# Changing a minibinder for the molybdopterin synthase sulfur carrier subunit

The target was the molybdopterin synthase sulfur carrier subunit from a Gammaproteobacteria bacterium.

Target sequence: MQLMSNTNEITVFYFGSIGDHKQSLPSKYSFEKDYTTGKLWNELQSKIDYSGEILVAVNHTYVDMKYVLKHGDEVAFFPPVTGG

Starting binder: NNLTPAEREKAEDLLKHLKILQRMAEKTTDKKQIRMIIAHMESVLREMTDEDDKALAREFIRIAKAKLQ

Predicted starting complex, target first:
């Protein structure tokens, strides 16, 4: 029997130039309430000096910053593609 | 070949990124999203040094491009 818990855990991936900062960022993130991709990014961004545009995917689907995260979600942050 | 730990980690990150992009390409039918995913796969391929990983990237790019017909 599982205990009821308001604690949720997600896995977070950081790619491209965002990944240059990943030593300062968690690969697992826990939260106790409804939490959006936007709130997550604001929290993570506060730990690094990154001001660029960002794209986010959850469970391999692009989502916007209003997506409500669920326990077990896989979240990936990308910069927009540049031509190089 | 003697990769440093940093070089090995980068290669592993690139491969992980490629595999996530492939799963994203498999789930979408939106051709605008598919084009964006292809561009990301090509960016990943440009940074790869491992020949087996590069071959996999080229294969995933070809599959994704076929969806744009």
């Amino acid at each position: 029997m599982q205990l009821m818990s308001n604690t949720n855990e997600i896995t977070v991936f950081y790619f491209g130039s965002i990944g240059d900062h990943k030593q300062s960022l968690p690969s697992k993130y826990s939260f106790e309430k409804d939490y959006t991709t936007g709130k997550l990014w604001n929290e993570l961004q506060s730990k690094i000096d990154y001001s660029g545009e960002i794209l986010v995917a959850v469970n391999h689907t692009y989502v916007d910053m209003k997506y409500v995260l669920k326990h077990g979600d896989e979240v990936a942050f990308f910069p927009p593609v540049t031509g190089g | 070949n003697n990769l440093t730990p940093a070089e090995r980690e980068k290669a592993e990150d690139l491969l992980k990124h490629l595999k996530i992009l492939q799963r994203m390409a498999e789930k979408t039918t939106d051709k605008k999203q598919i084009r964006m995913i292809i561009a990301h796969m090509e960016s990943v391929l440009r940074e790869m040094t491992d020949e087996d990983d590069k071959a996999l990237a080229r294969e995933f790019i070809r599959i994704a491009k076929a969806k744009l017909q």

All structures and outcomes here were predicted by a model rather than measured, and real binding may differ.

## 1. K27→D

The starting binder served as the first parent. Its K27, in helix 1, lay against the target's H60 and hydrogen-bonded to the backbone of neighbouring N59. Introducing K27→D lowered the predicted affinity.

The mutant could not be placed on the target with confidence, so its contacts were unknown. Aspartate is short and cannot donate a hydrogen bond as lysine does, which may have cost it the link to N59.

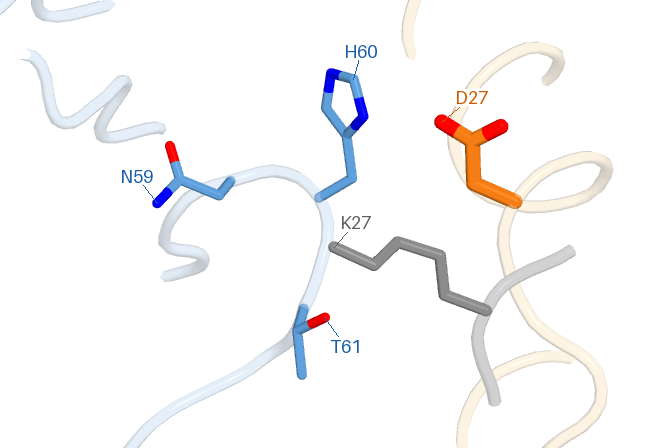
K27→D beside target N59, H60 and T61, with the old side chain in gray, the new one in orange and target residues in blue. Dashes in these pictures mark polar contacts in a single prediction; the text counts only contacts that most of the models share.

## 2. M24→I

Binder M24, in helix 1, nestled among the target's A57, H60, Y62 and F78. Where M24→I was made, the modelled affinity was roughly preserved.

Isoleucine lost touch with A57 but kept the rest, suggesting that a shorter hydrophobic side chain could cover this patch adequately. A tie was not enough to replace the parent, so methionine stayed.

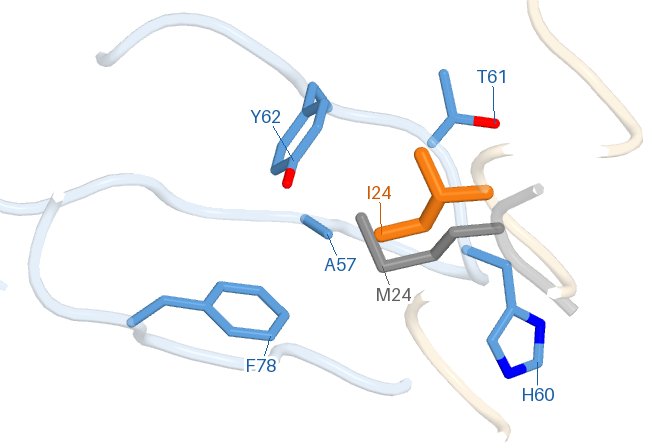
M24→I with target A57, H60, Y62 and F78.

## 3. R23→A

Next door in the binder, R23 rested against the target's H60. The calculation for R23→A gave essentially unaltered binding.

Alanine still touched H60, so arginine's length and positive charge appeared to add little here. The change was not kept.

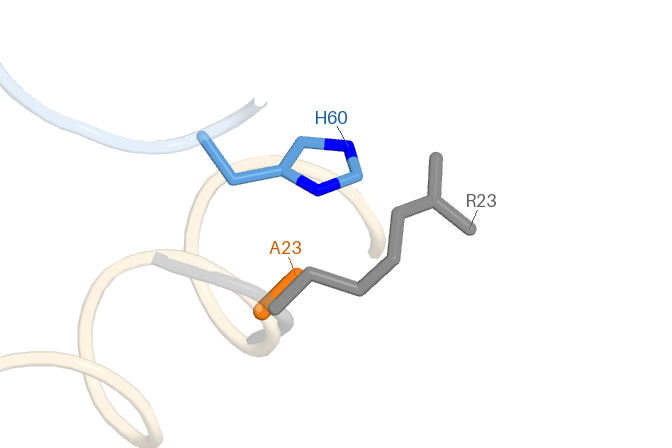
R23→A beside target H60.

## 4. M36→F

In the binder's helix 2, M36 leaned on the target's L55 and Y62. In the M36→F mutant, the predicted interaction was weakened.

Phenylalanine lost L55 and only grazed the target's Y62 and V81. Its rigid ring probably could not settle where the flexible methionine had, so the parent stood.

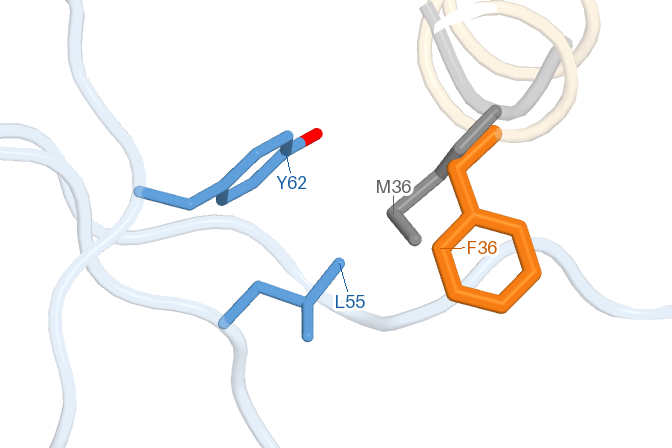
M36→F with target L55 and Y62.

## 5. A39→M

Further along helix 2, binder A39 touched the target's V81. When the binder took on A39→M, its engagement was predicted to stay about the same.

Methionine kept V81 and reached on to the target's T82 and G83. These lie at the tail of the chain, where extra contact may be worth little because such ends are often mobile. Alanine stayed.

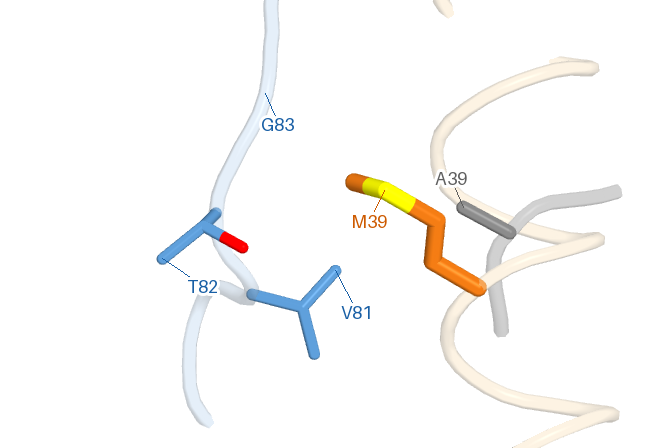
A39→M with target V81, T82 and G83.

## 6. E9→W

Binder E9, early in helix 1, formed a salt bridge with the target's K22. Introducing E9→W left the predicted affinity about where it was.

Tryptophan found no lasting contact with the target and was not adopted. The lost bridge seemed dispensable, perhaps because binder D13 also paired with K22.

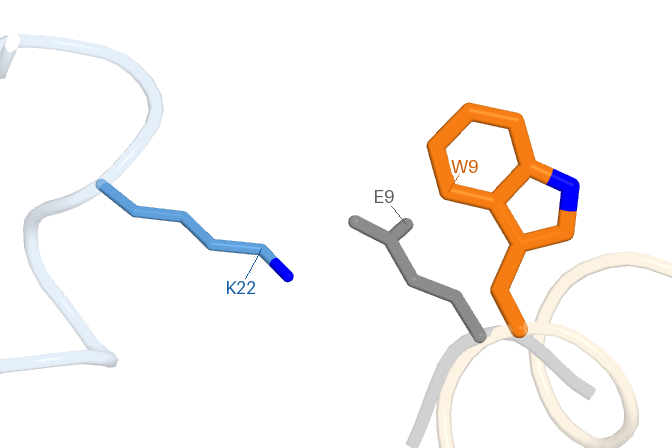
E9→W beside target K22.

## 7. K16→W

In helix 1, binder K16 lay against F13, on a strand of the target. Where K16→W was made, the computed affinity slipped.

The model gave no reliable arrangement for this complex, leaving no contacts to explain the result. Tryptophan may simply have been too bulky for the space beside F13. The change was dropped.

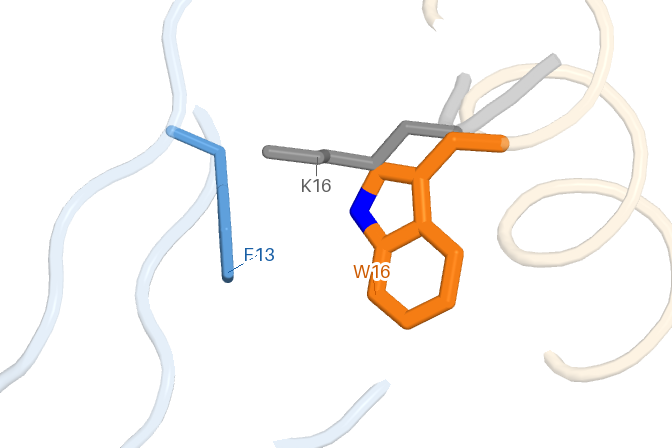
K16→W beside target F13.

## 8. H40→Y

Binder H40, in helix 2, sat against the target's F78 and V81. Weaker binding was computed for H40→Y.

Here too, the binder's position on the target became uncertain. One plausible reading is that the longer tyrosine crowded a site that accommodated histidine. The parent was retained.

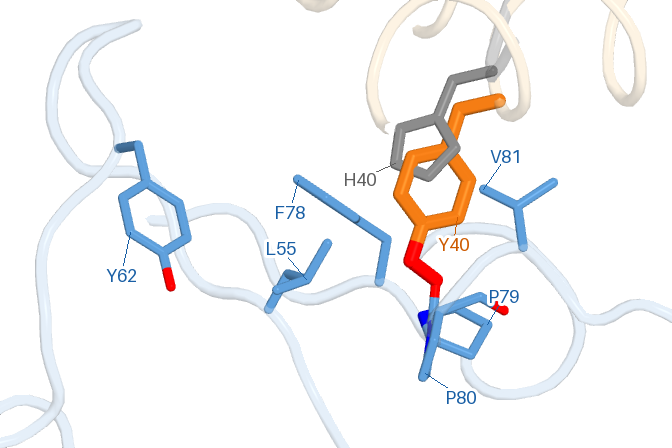
H40→Y with target L55, Y62, F78, P79, P80 and V81.

## 9. M36→Q

This mutant put glutamine in place of binder M36, the helix 2 residue that touched the target's L55 and Y62. With M36→Q, the modelled interaction was favoured.

Glutamine kept L55, exchanged Y62 for the target's P80 and V81, and hydrogen-bonded to the V81 backbone. Unlike phenylalanine, it is slender and flexible, and its amide can pair with exposed backbone groups in a loop. That combination may explain the gain. The mutant became the new parent.

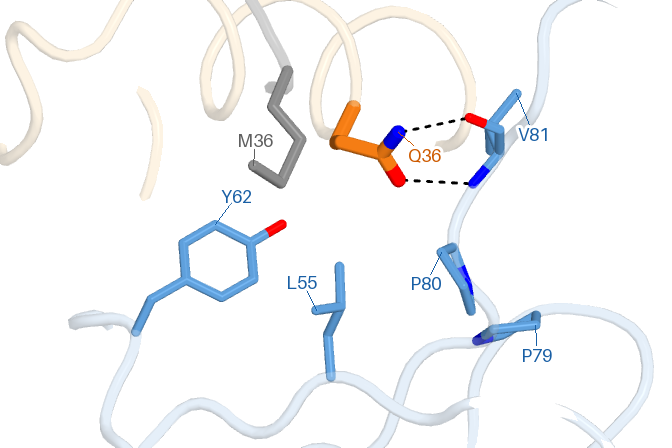
M36→Q with target L55, Y62, P79, P80 and V81.

## 10. H17→M

Binder H17, in helix 1, rested on F15, in a loop of the target. When the new parent took on H17→M, its predicted engagement was impaired.

Methionine still touched F15, but elsewhere binder H40 lost a contact with the target's P79. A flexible chain may have seated the binder less well against F15 than a flat ring did. The change was discarded.

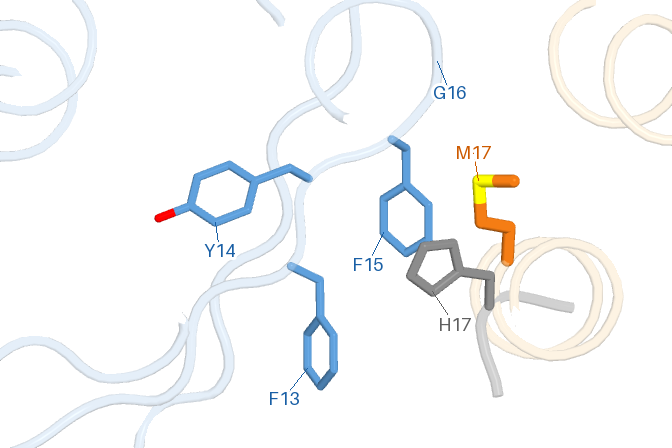
H17→M with target F13, Y14, F15 and G16.

## 11. I20→V

One helical turn along, binder I20 lay across the target's F13 and F15. Introducing I20→V lowered the computed affinity.

Valine kept F15 but traded F13 for the target's H60. Binder L21 also came away from F15, and binder Q36 lost both its packing and its hydrogen bond with target V81. Trimming this side chain seemed to shift how both helices sat, and isoleucine stayed.

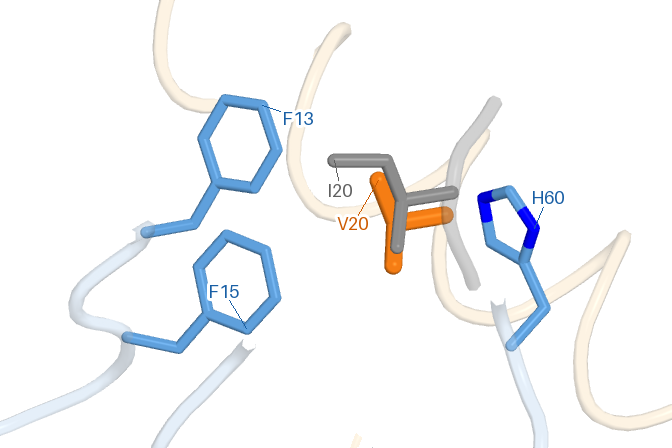
I20→V with target F13, F15 and H60.

## 12. Q22→F

Binder Q22, in helix 1, had no consistent contact with the target. In the Q22→F mutant, the modelled interaction was weakened.

Phenylalanine found no steady partner either, although binder I20 picked up the target's H60. The contacts did not explain the decline, and the parent was unchanged.

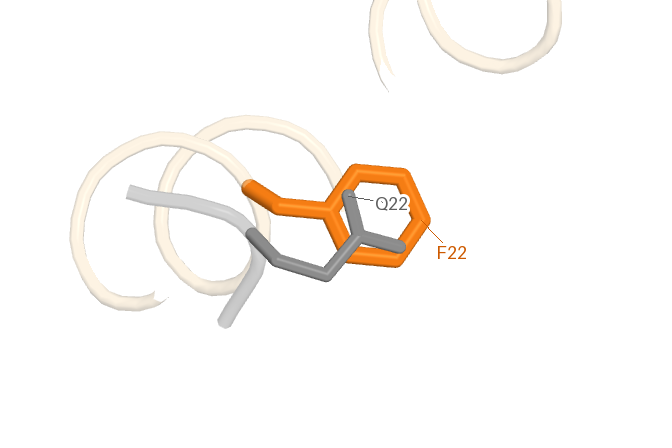
Q22→F, with no target residue close enough to be drawn.

## 13. K16→Q

Glutamine replaced binder K16, the helix 1 neighbour of the target's F13. With K16→Q, the predicted interaction was largely unaffected.

Glutamine touched F13 as lysine had. Alongside the tryptophan result, this suggested that a slim, flexible shape mattered more here than positive charge. Lysine remained in the parent.

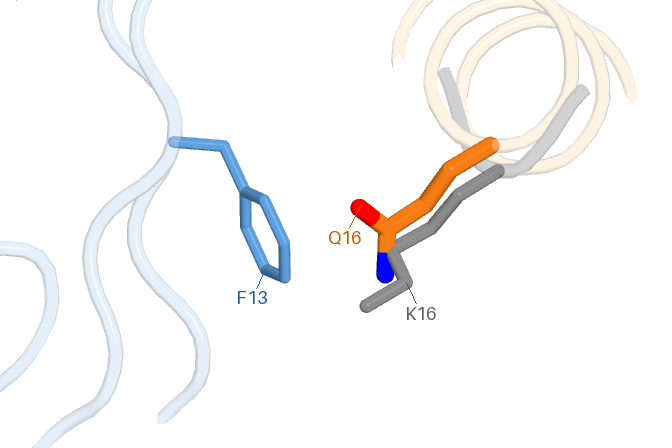
K16→Q beside target F13.

## 14. R23→V

Binder R23, which met the target's H60 from helix 1, was changed to valine. When the binder took on R23→V, its engagement was predicted to suffer.

Valine still touched H60, and binder I20 joined it there. However, binder L21 lost the target's F15 and F78, and binder Q36 lost its hydrogen bond to target V81. Since alanine had been tolerated in the earlier parent, the likelier culprit was valine's branching near the backbone, which suits helices poorly. The change was dropped.

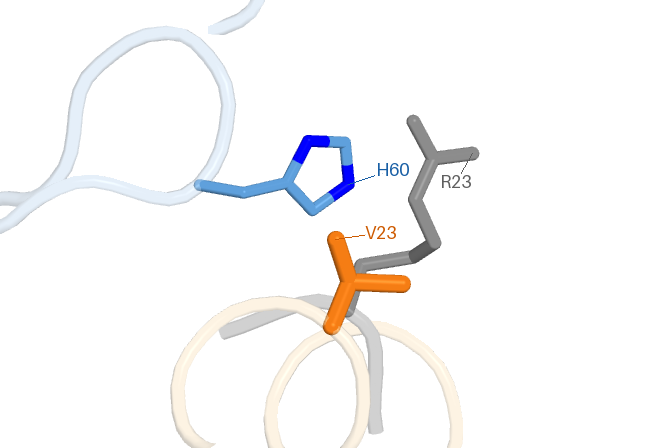
R23→V beside target H60.

## 15. H17→F

Phenylalanine replaced binder H17, the helix 1 residue resting on the target's F15. Much tighter binding was computed for H17→F.

The new ring touched both F15 and the target's F78, and nearby contacts rearranged. Binder K16 gained target F15, binder I20 moved from target F13 to H60, and binder E9 regained its salt bridge with target K22. Binder L21 gave up F15 and F78.

Phenylalanine is flat like histidine but nonpolar, which probably made it a better partner for these aromatic residues. Methionine's earlier showing suggested that hydrophobicity alone was not enough. This mutant became the parent, carrying both M36→Q and H17→F.

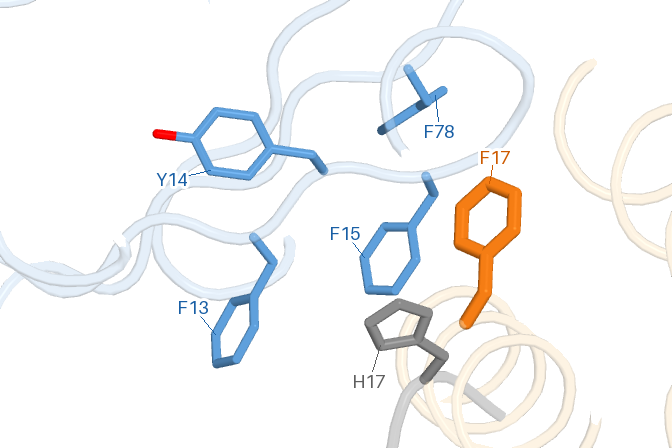
H17→F with target F13, Y14, F15 and F78.

## 16. F17→A

Binder F17, lying against the target's F15 and F78, was cut back to alanine. Introducing F17→A sharply lowered the predicted affinity.

Alanine touched F15 but could not reach F78, and binder K16 lost F15. Binder I20 and L21 returned to the target's F13 and F78, respectively, apparently without making up for the missing ring. This supported the case for an aromatic side chain, and F17 stayed.

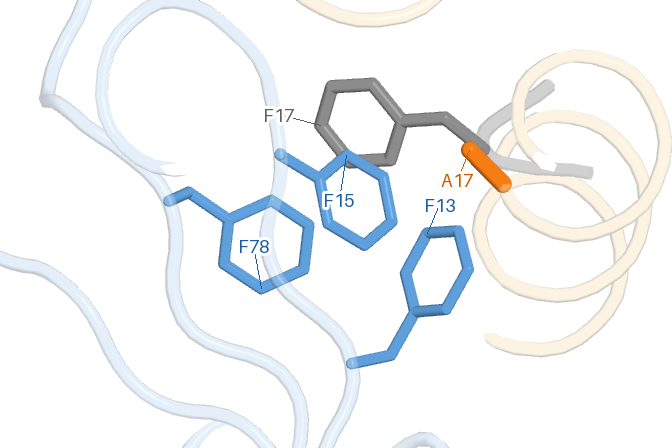
F17→A with target F13, F15 and F78.

## 17. K10→R

Binder K10, early in helix 1, made no persistent contact with the target. Where K10→R was made, the modelled affinity held about level.

Arginine made none either, and exchanging positive side chains away from the contact surface presumably altered little. The change was not carried forward.

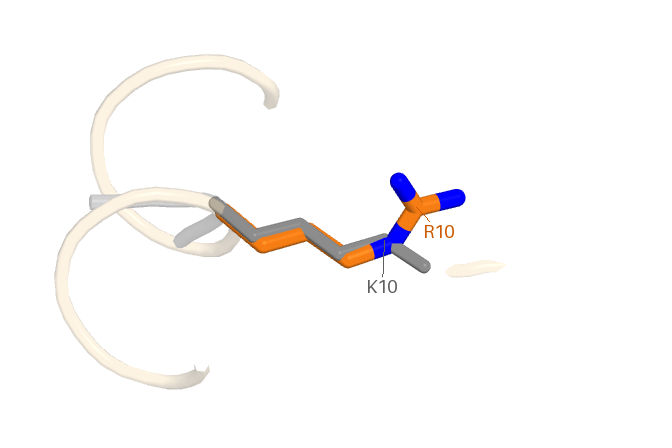
K10→R, with no target residue close enough to be drawn.

## The final design

The best design was mutant 15, which combined M36→Q and H17→F. It was predicted to bind far better than the starting binder, with a confidently modelled interface.

Final binder: NNLTPAEREKAEDLLKFLKILQRMAEKTTDKKQIRQIIAHMESVLREMTDEDDKALAREFIRIAKAKLQ

In the final model, binder Q36 rested on the target's Y62 and no longer showed its hydrogen bond to V81, so that bond was not a fixed feature. Binder H40, meanwhile, hydrogen-bonded to the backbone of target P79.

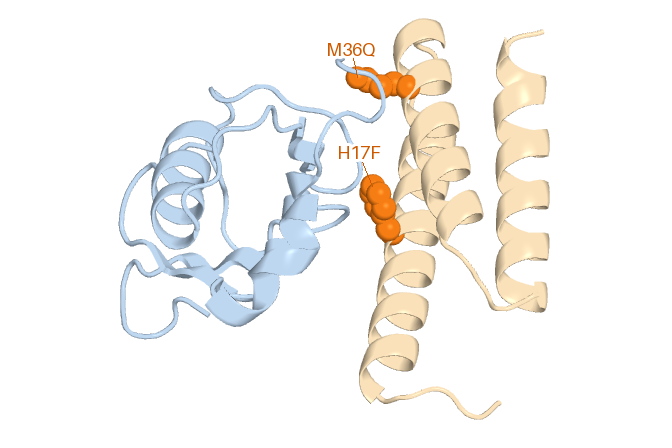
The final complex, with the target in pale blue, the binder in pale orange and the changed side chains, F17 and Q36, as orange spheres.

## What this target wants from a binder

Above all, the predictions favoured nonpolar cover for the target's aromatic surface. Binder position 17 did best with phenylalanine, spanning target F15 and F78. Position 20 preferred isoleucine to the smaller valine, while position 24 accepted methionine or isoleucine against target H60, Y62 and F78.

Around that core, they favoured side chains able to both pack and hydrogen-bond: lysine at binder position 27 by target N59, glutamine at 36 near target Y62 and V81, and histidine at 40 by target F78 and P79. Position 16 suited a slender residue such as lysine or glutamine. The salt bridge from binder E9 and extra reach from position 39 appeared to matter little.

The predictions argued against bulky aromatics as a general remedy, since tryptophan at 16, phenylalanine at 22 or 36, and tyrosine at 40 all fared worse. They also disfavoured aspartate at 27, valine at 23, and methionine or alanine at 17. Among the positions tried, a new aromatic side chain paid off only where it could lie against both F15 and F78 of the target.